The target was a HAD-superfamily hydrolase (subfamily IA, variant 1) from the Patescibacteria group, possibly just one domain of it.

Target sequence: MKKVIIFDYDDTIVDTFSSIYDVDLQVAERLGLRRVTKEEMASLWGIPYRERIKRLHPDTDFEEHERIHFEIYDHSTTKPFEGAVGTLAYLKSKGYRLGIISSRRYKSLVGNLEYYHLSSFFECVQGEESLEYVKPDPRVFDVAIKYFGGNQGEMVYVGDHLNDFEAATKSGLDFIAITTGVHTKEDFQRAGCKKIIESLSELRNIL

Starting minibinder: MDREEAKEFIEEKLEEYLDEDEREWFDKVIKKNPEILEKMIERIESGKGRGEQHSIFMKLLVQAFLEFPDELPF

All structures and binding effects below were computed, and however plausible, none was measured.

## Round 1: F65V/P69H

In the binder's fourth helix, Phe65 packed against target Val85, Gly86 and Ala89, and Pro69 against target Ser93. The pair was strongly disfavored by the calculation, and the starting design remained the template. No reliable complex emerged. Valine may have been too small to cover this patch, though His69 could share the blame.

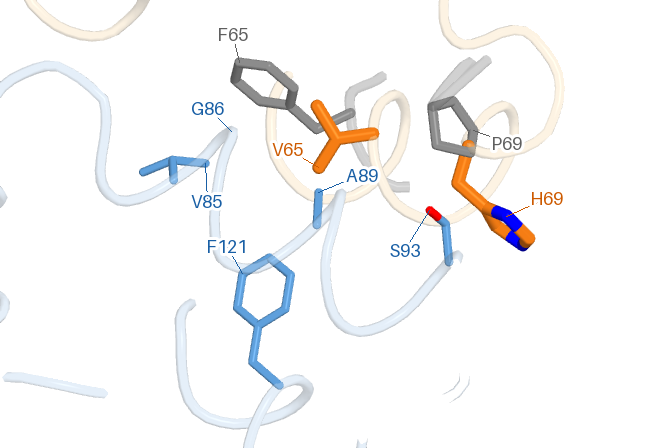
F65V/P69H near target Val85, Gly86, Ala89 and Ser93, with old side chains gray, new ones orange and target residues blue. Here and below, any dashes link polar atoms that lie close in one sampled model; only those that persist from model to model count as bonds in the text.

## Round 2: H54S/V62Q

On the same helix, His54 lay against target Tyr115 and Tyr116, and Val62 against target Phe121. The predicted loss was large, with no dependable binding mode, and both were dropped. Shrinking one side chain and making the other polar probably spoiled packing on these aromatic rings.

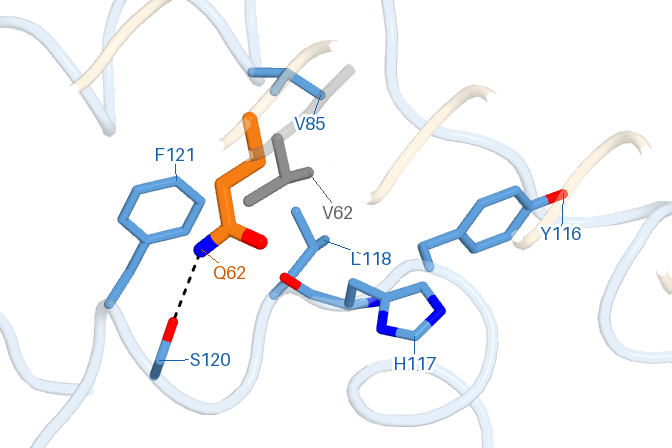
V62Q near target Tyr116, His117, Leu118 and Phe121.

## Round 3: E16M/F74M

Glu16, in the first helix, formed a salt bridge with target Lys79, while C-terminal Phe74 rested on target Arg204. The pair was predicted to be neutral and was not kept. Met16 still packed on Lys79, whereas Met74 only grazed target Tyr90 and Asn205. The salt bridge seemed dispensable, unless opposing effects canceled.

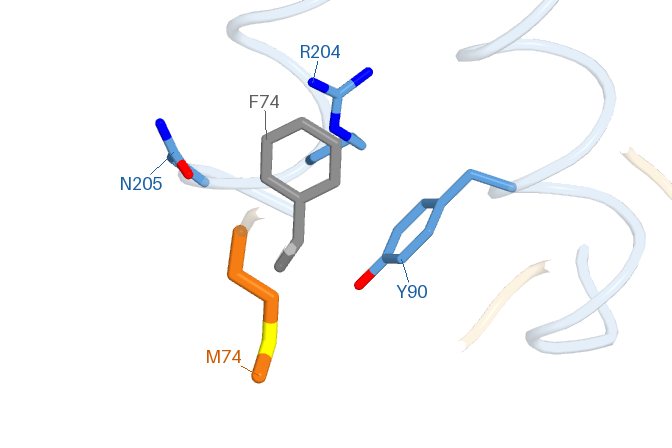
F74M near target Tyr90, Arg204 and Asn205.

## Round 4: S55L/M58N

In the fourth helix, Ser55 hydrogen-bonded to target His117 through both backbone and side chain, and Met58 packed on target Tyr116. The predicted effect was strongly negative, so the template stood. The binder could not be placed with confidence. Losing either the hydroxyl or the nonpolar methionine could have been responsible.

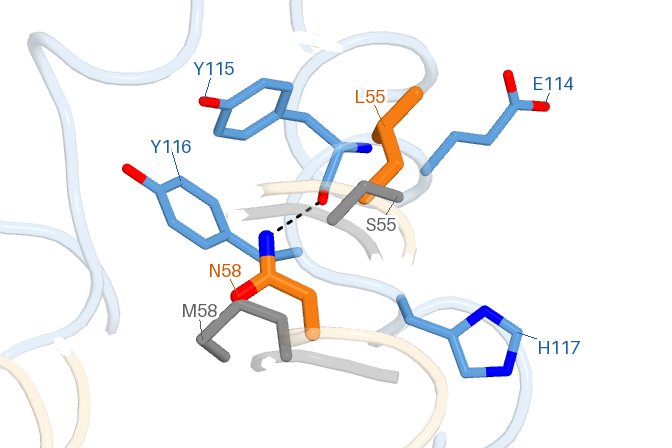
S55L/M58N near target Tyr115, Tyr116 and His117.

## Round 5: G49N/P69M

Gly49 sat in a loop without lasting target contact, and Pro69 touched target Ser93. Predicted binding was stronger, and this design became the template. Asn49 stayed off the target, and Met69 still touched Ser93. Elsewhere, binder Tyr17 and Gly51 gained backbone hydrogen bonds to target Gly83 and Tyr115, respectively, and binder Asp19 paired with target Arg204, although binder Glu22 left Gly83. Methionine may have suited the helix better than proline, but neither substitution was isolated.

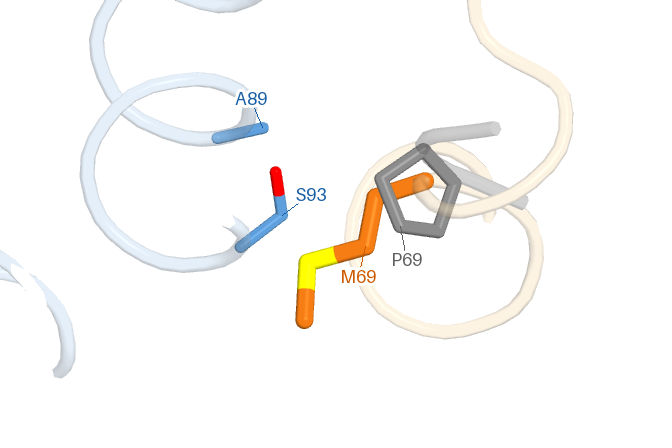
P69M near target Ala89 and Ser93.

## Round 6: F74M

Phe74 now lay against both Tyr90 and Arg204 of the target. Replacing it was predicted to be deleterious, and phenylalanine stayed. Met74 retained only Tyr90, suggesting that a flat ring suited the arginine better. The neutral result in round 3 may have reflected the different template or compensation by E16M.

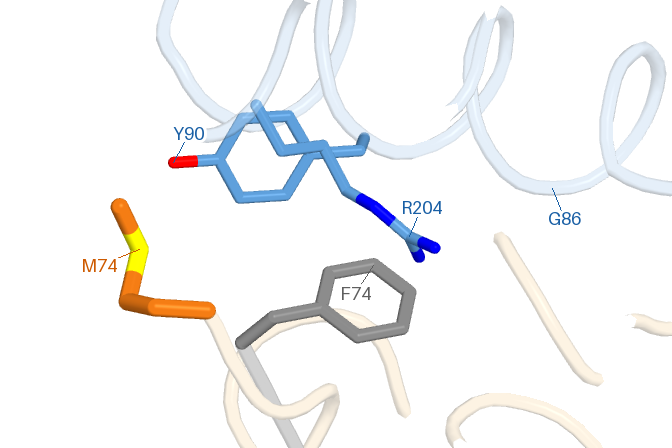
F74M near target Gly86, Tyr90 and Arg204.

## Round 7: G51S/M69P

Gly51, early in the fourth helix, bonded to target Tyr115 through its backbone, and Met69 packed on target Ser93. The result was a predicted loss, and the pair was discarded. Ser51 added a side-chain hydrogen bond to Tyr115, but Pro69 hardly reached Ser93, making proline the likelier cause.

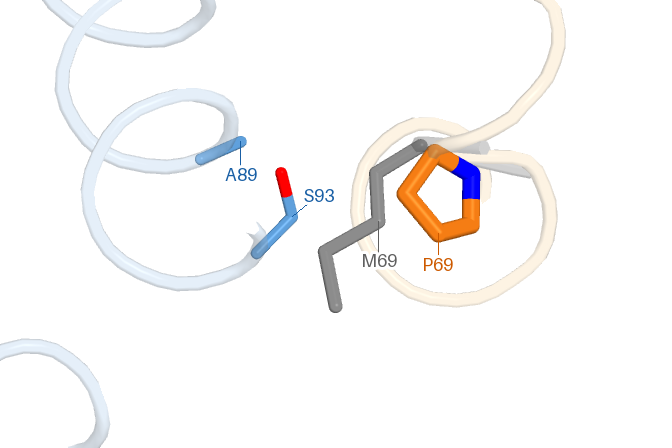
M69P near target Ala89 and Ser93.

## Round 8: L72R

Leu72, in the binder's tail, packed on target Tyr90. Predicted binding was weaker, leaving the template unchanged. Arg72 found no stable partner, and the distant hydrogen bonds from binder Gly51 and His54 to target Tyr115 disappeared. The tyrosine apparently preferred a compact nonpolar neighbor to a long, charged one.

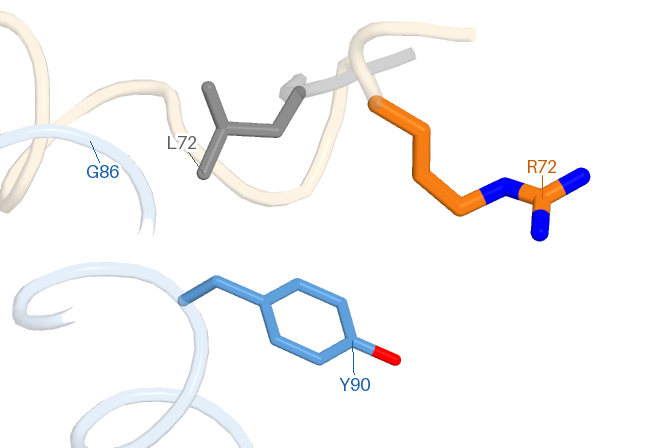
L72R near target Gly86 and Tyr90.

## Round 9: G51S

Gly51 offered target Tyr115 only a backbone hydrogen bond. Serine alone was favored by the calculation and entered the template. It kept that bond and added one from its hydroxyl, which apparently outweighed binder His54 losing contact with Tyr115. This also pointed to M69P as the liability in round 7.

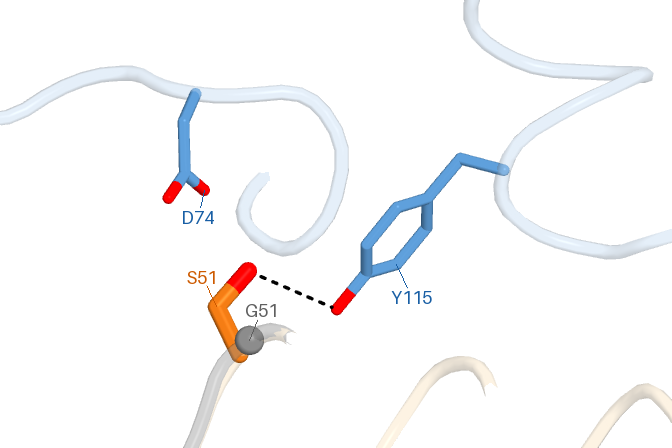
G51S near target Asp74 and Tyr115.

## Round 10: K59R/F65L

In the fourth helix, Lys59 packed on target His117, and Phe65 covered target Val85, Gly86 and Ala89. The predicted effect was negative, and neither was retained. Both replacements kept those partners, but binder Ser51 lost its bonds to target Tyr115, and binder Tyr17 left target Lys79. The binder may have shifted as a whole.

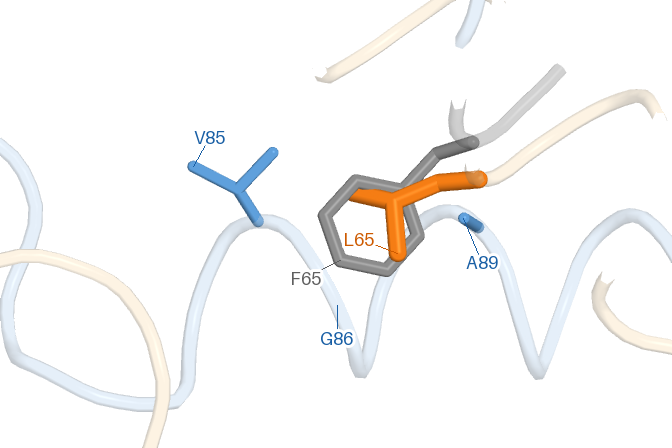
F65L near target Val85, Gly86 and Ala89.

## Round 11: Y17F/M69P

Tyr17, in the first helix, packed on target Lys79 and Pro80 and bonded backbone to backbone with target Gly83. Met69 touched target Ser93. The calculation heavily disfavored the pair, which was set aside. Phe17 traded Lys79 for target Tyr116, Pro69 still met Ser93, and binder Glu22 lost its salt bridge to target Arg204. Proline was already suspect, so the cost of removing the tyrosine hydroxyl remained uncertain.

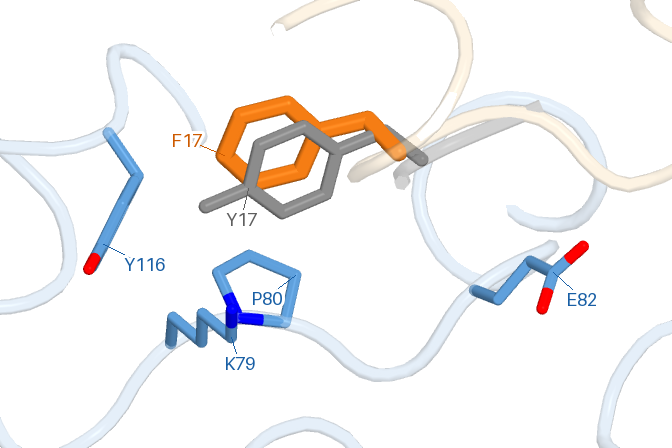
Y17F near target Lys79, Pro80, Glu82 and Tyr116.

## Round 12: F65L

Phe65, over target Val85, Gly86 and Ala89, was now changed alone. A predicted loss followed, and the template was kept. Leu65 touched the same residues, yet binder Ser51 again let go of target Tyr115. This substitution could thus account for round 10. The small target side chains here probably left room that a broad ring filled best.

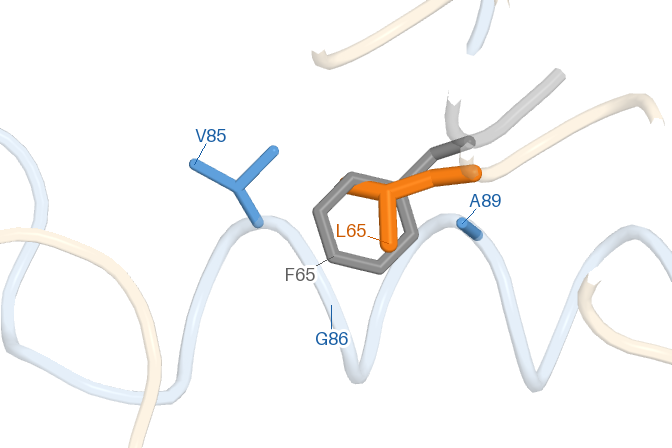
F65L beside target Val85, Gly86 and Ala89.

## Round 13: L18W

Leu18, in the loop after the first helix, only brushed target Glu82. Tryptophan was predicted to be highly deleterious and was rejected. No credible complex was obtained, perhaps because the bulky ring disturbed the binder's own packing.

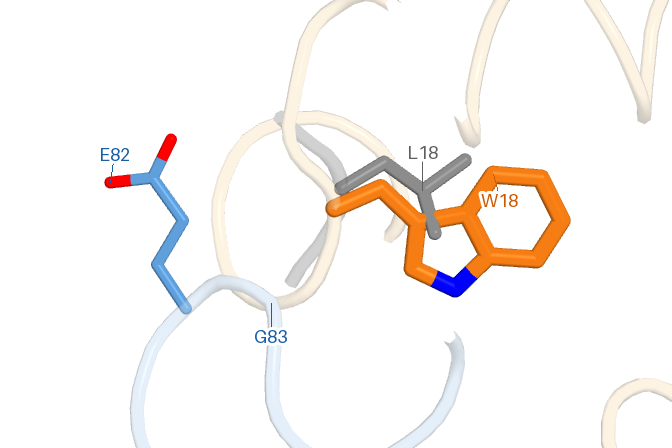
L18W near target Glu82 and Gly83.

## Round 14: S55V

Ser55 packed on target Tyr115 and hydrogen-bonded to its backbone and to target His117. Predicted binding was much weaker, so serine stayed. Val55 touched both residues but bonded to neither, and binder Ser51 lost its bonds too. As the leucine in round 4 had hinted, this site seemed to need a small polar side chain.

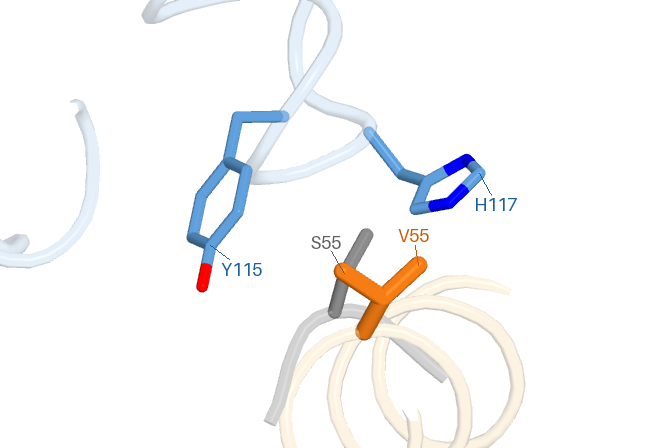
S55V near target Tyr115 and His117.

## Round 15: L18F

Leu18 had only its slight contact with target Glu82. The substitution brought a large predicted loss and was not adopted. Phe18 merely skimmed target Glu82 and Val85, while binder Ser51 released target Tyr115. These local contacts explained little, but as with tryptophan, an aromatic ring may have distorted the loop.

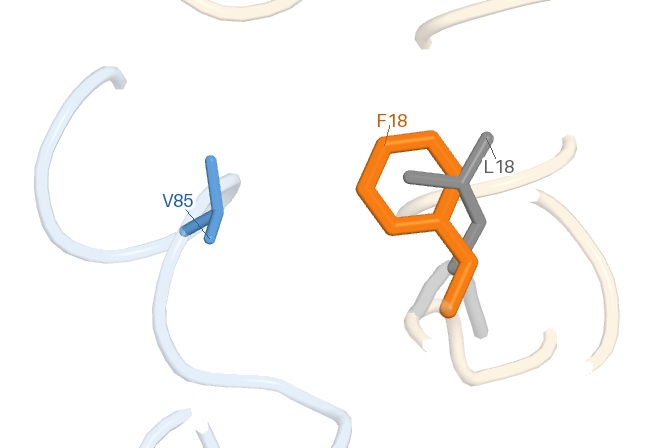
L18F near target Val85.

## Round 16: D21E

Asp21, in the second helix, scarcely reached target Arg204. Lengthening it was predicted to be neutral, and the template did not change. Glu21 did form a salt bridge with Arg204, but that probably added little because binder Asp19 and Glu22 already paired with it.

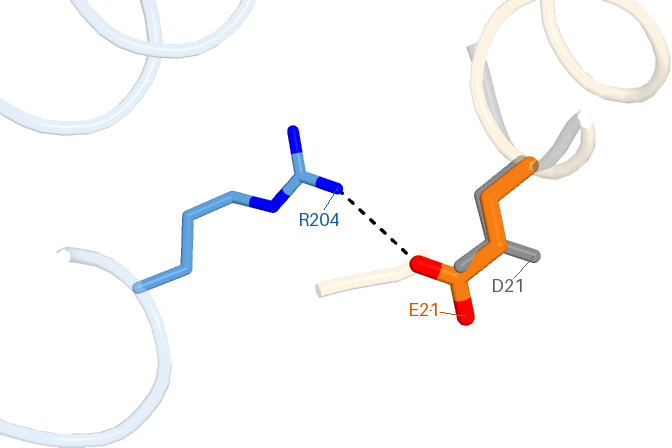
D21E near target Arg204.

## Round 17: K59N

Lys59 lay against target His117. Asparagine was strongly disfavored by the calculation, and lysine was retained. Asn59 still touched His117, but binder Ser51 and Tyr17 lost their hold on target Tyr115 and Lys79, respectively. Asparagine's shorter reach and poorer helix propensity may have unsettled the fourth helix.

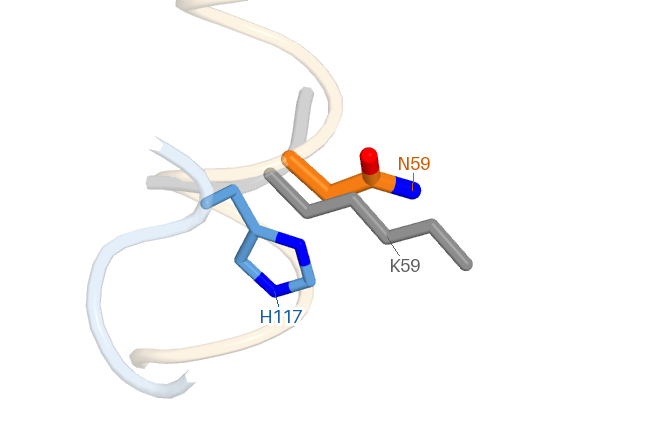
K59N near target His117.

## Round 18: H54I/M69T

His54 now packed on target Tyr116, and Met69 on target Ser93. The pair gave a predicted gain and was carried forward. Ile54 packed on target Tyr115, binder Tyr17 regained target Tyr116, and Thr69 kept Ser93. Binder Asp19 gave up target Ser201 and Arg204 and settled against target Gly83. Nonpolar packing on Tyr115 may have helped, but the two contributions were not separated.

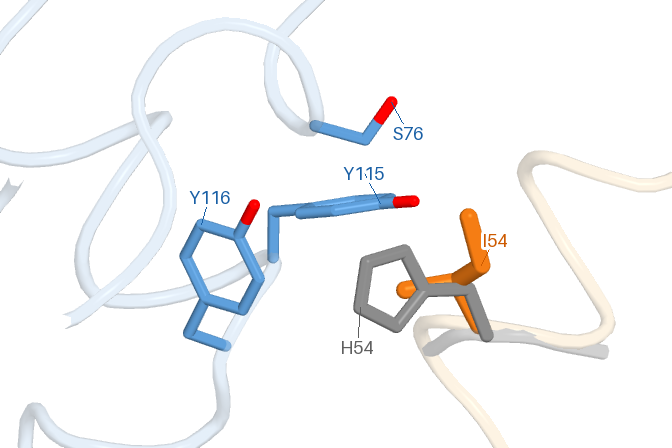
H54I near target Ser76, Tyr115 and Tyr116.

## What the target favors

The best design came from round 18 and carried G49N/G51S/H54I/P69T. Its predicted binding was much stronger than that of the start, with a confidently modeled interface.

Final sequence: MDREEAKEFIEEKLEEYLDEDEREWFDKVIKKNPEILEKMIERIESGKNRSEQISIFMKLLVQAFLEFTDELPF

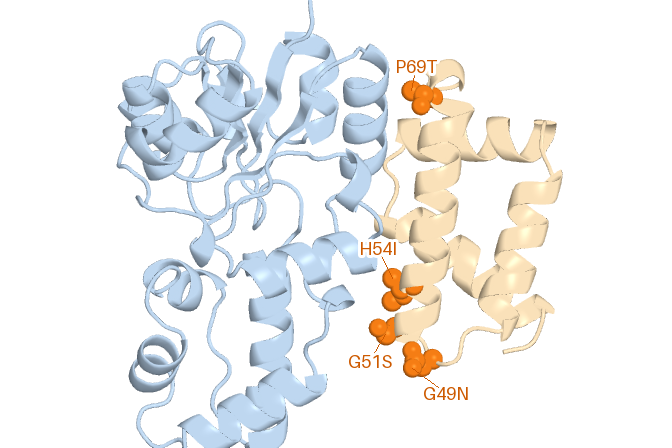
The final complex, with the target pale blue, the binder pale orange and side chains differing from the start as orange spheres.

The predictions favored a fourth helix combining hydrogen bonds with nonpolar packing. Serines at binder positions 51 and 55 bonded to target Tyr115, and Ser55 also to His117; many disfavored designs lost the Ser51 bonds. Binder Phe65 suited the target's Val85, Gly86 and Ala89 patch, while Leu72 and Phe74 suited its Tyr90 and Arg204, and the long Lys59 its His117.

Binder Ile54, Met58 and Val62 on the target's aromatic rings, Tyr17 on its Lys79 and Pro80, and methionine or threonine at 69 were supported only by paired substitutions. Salt bridges to target Lys79 and Arg204 seemed less decisive.

The calculations argued against aromatic rings at binder position 18, nonpolar replacements at 55, asparagine at 59, smaller side chains at 65, proline at 69, arginine at 72 and, less consistently, methionine at 74.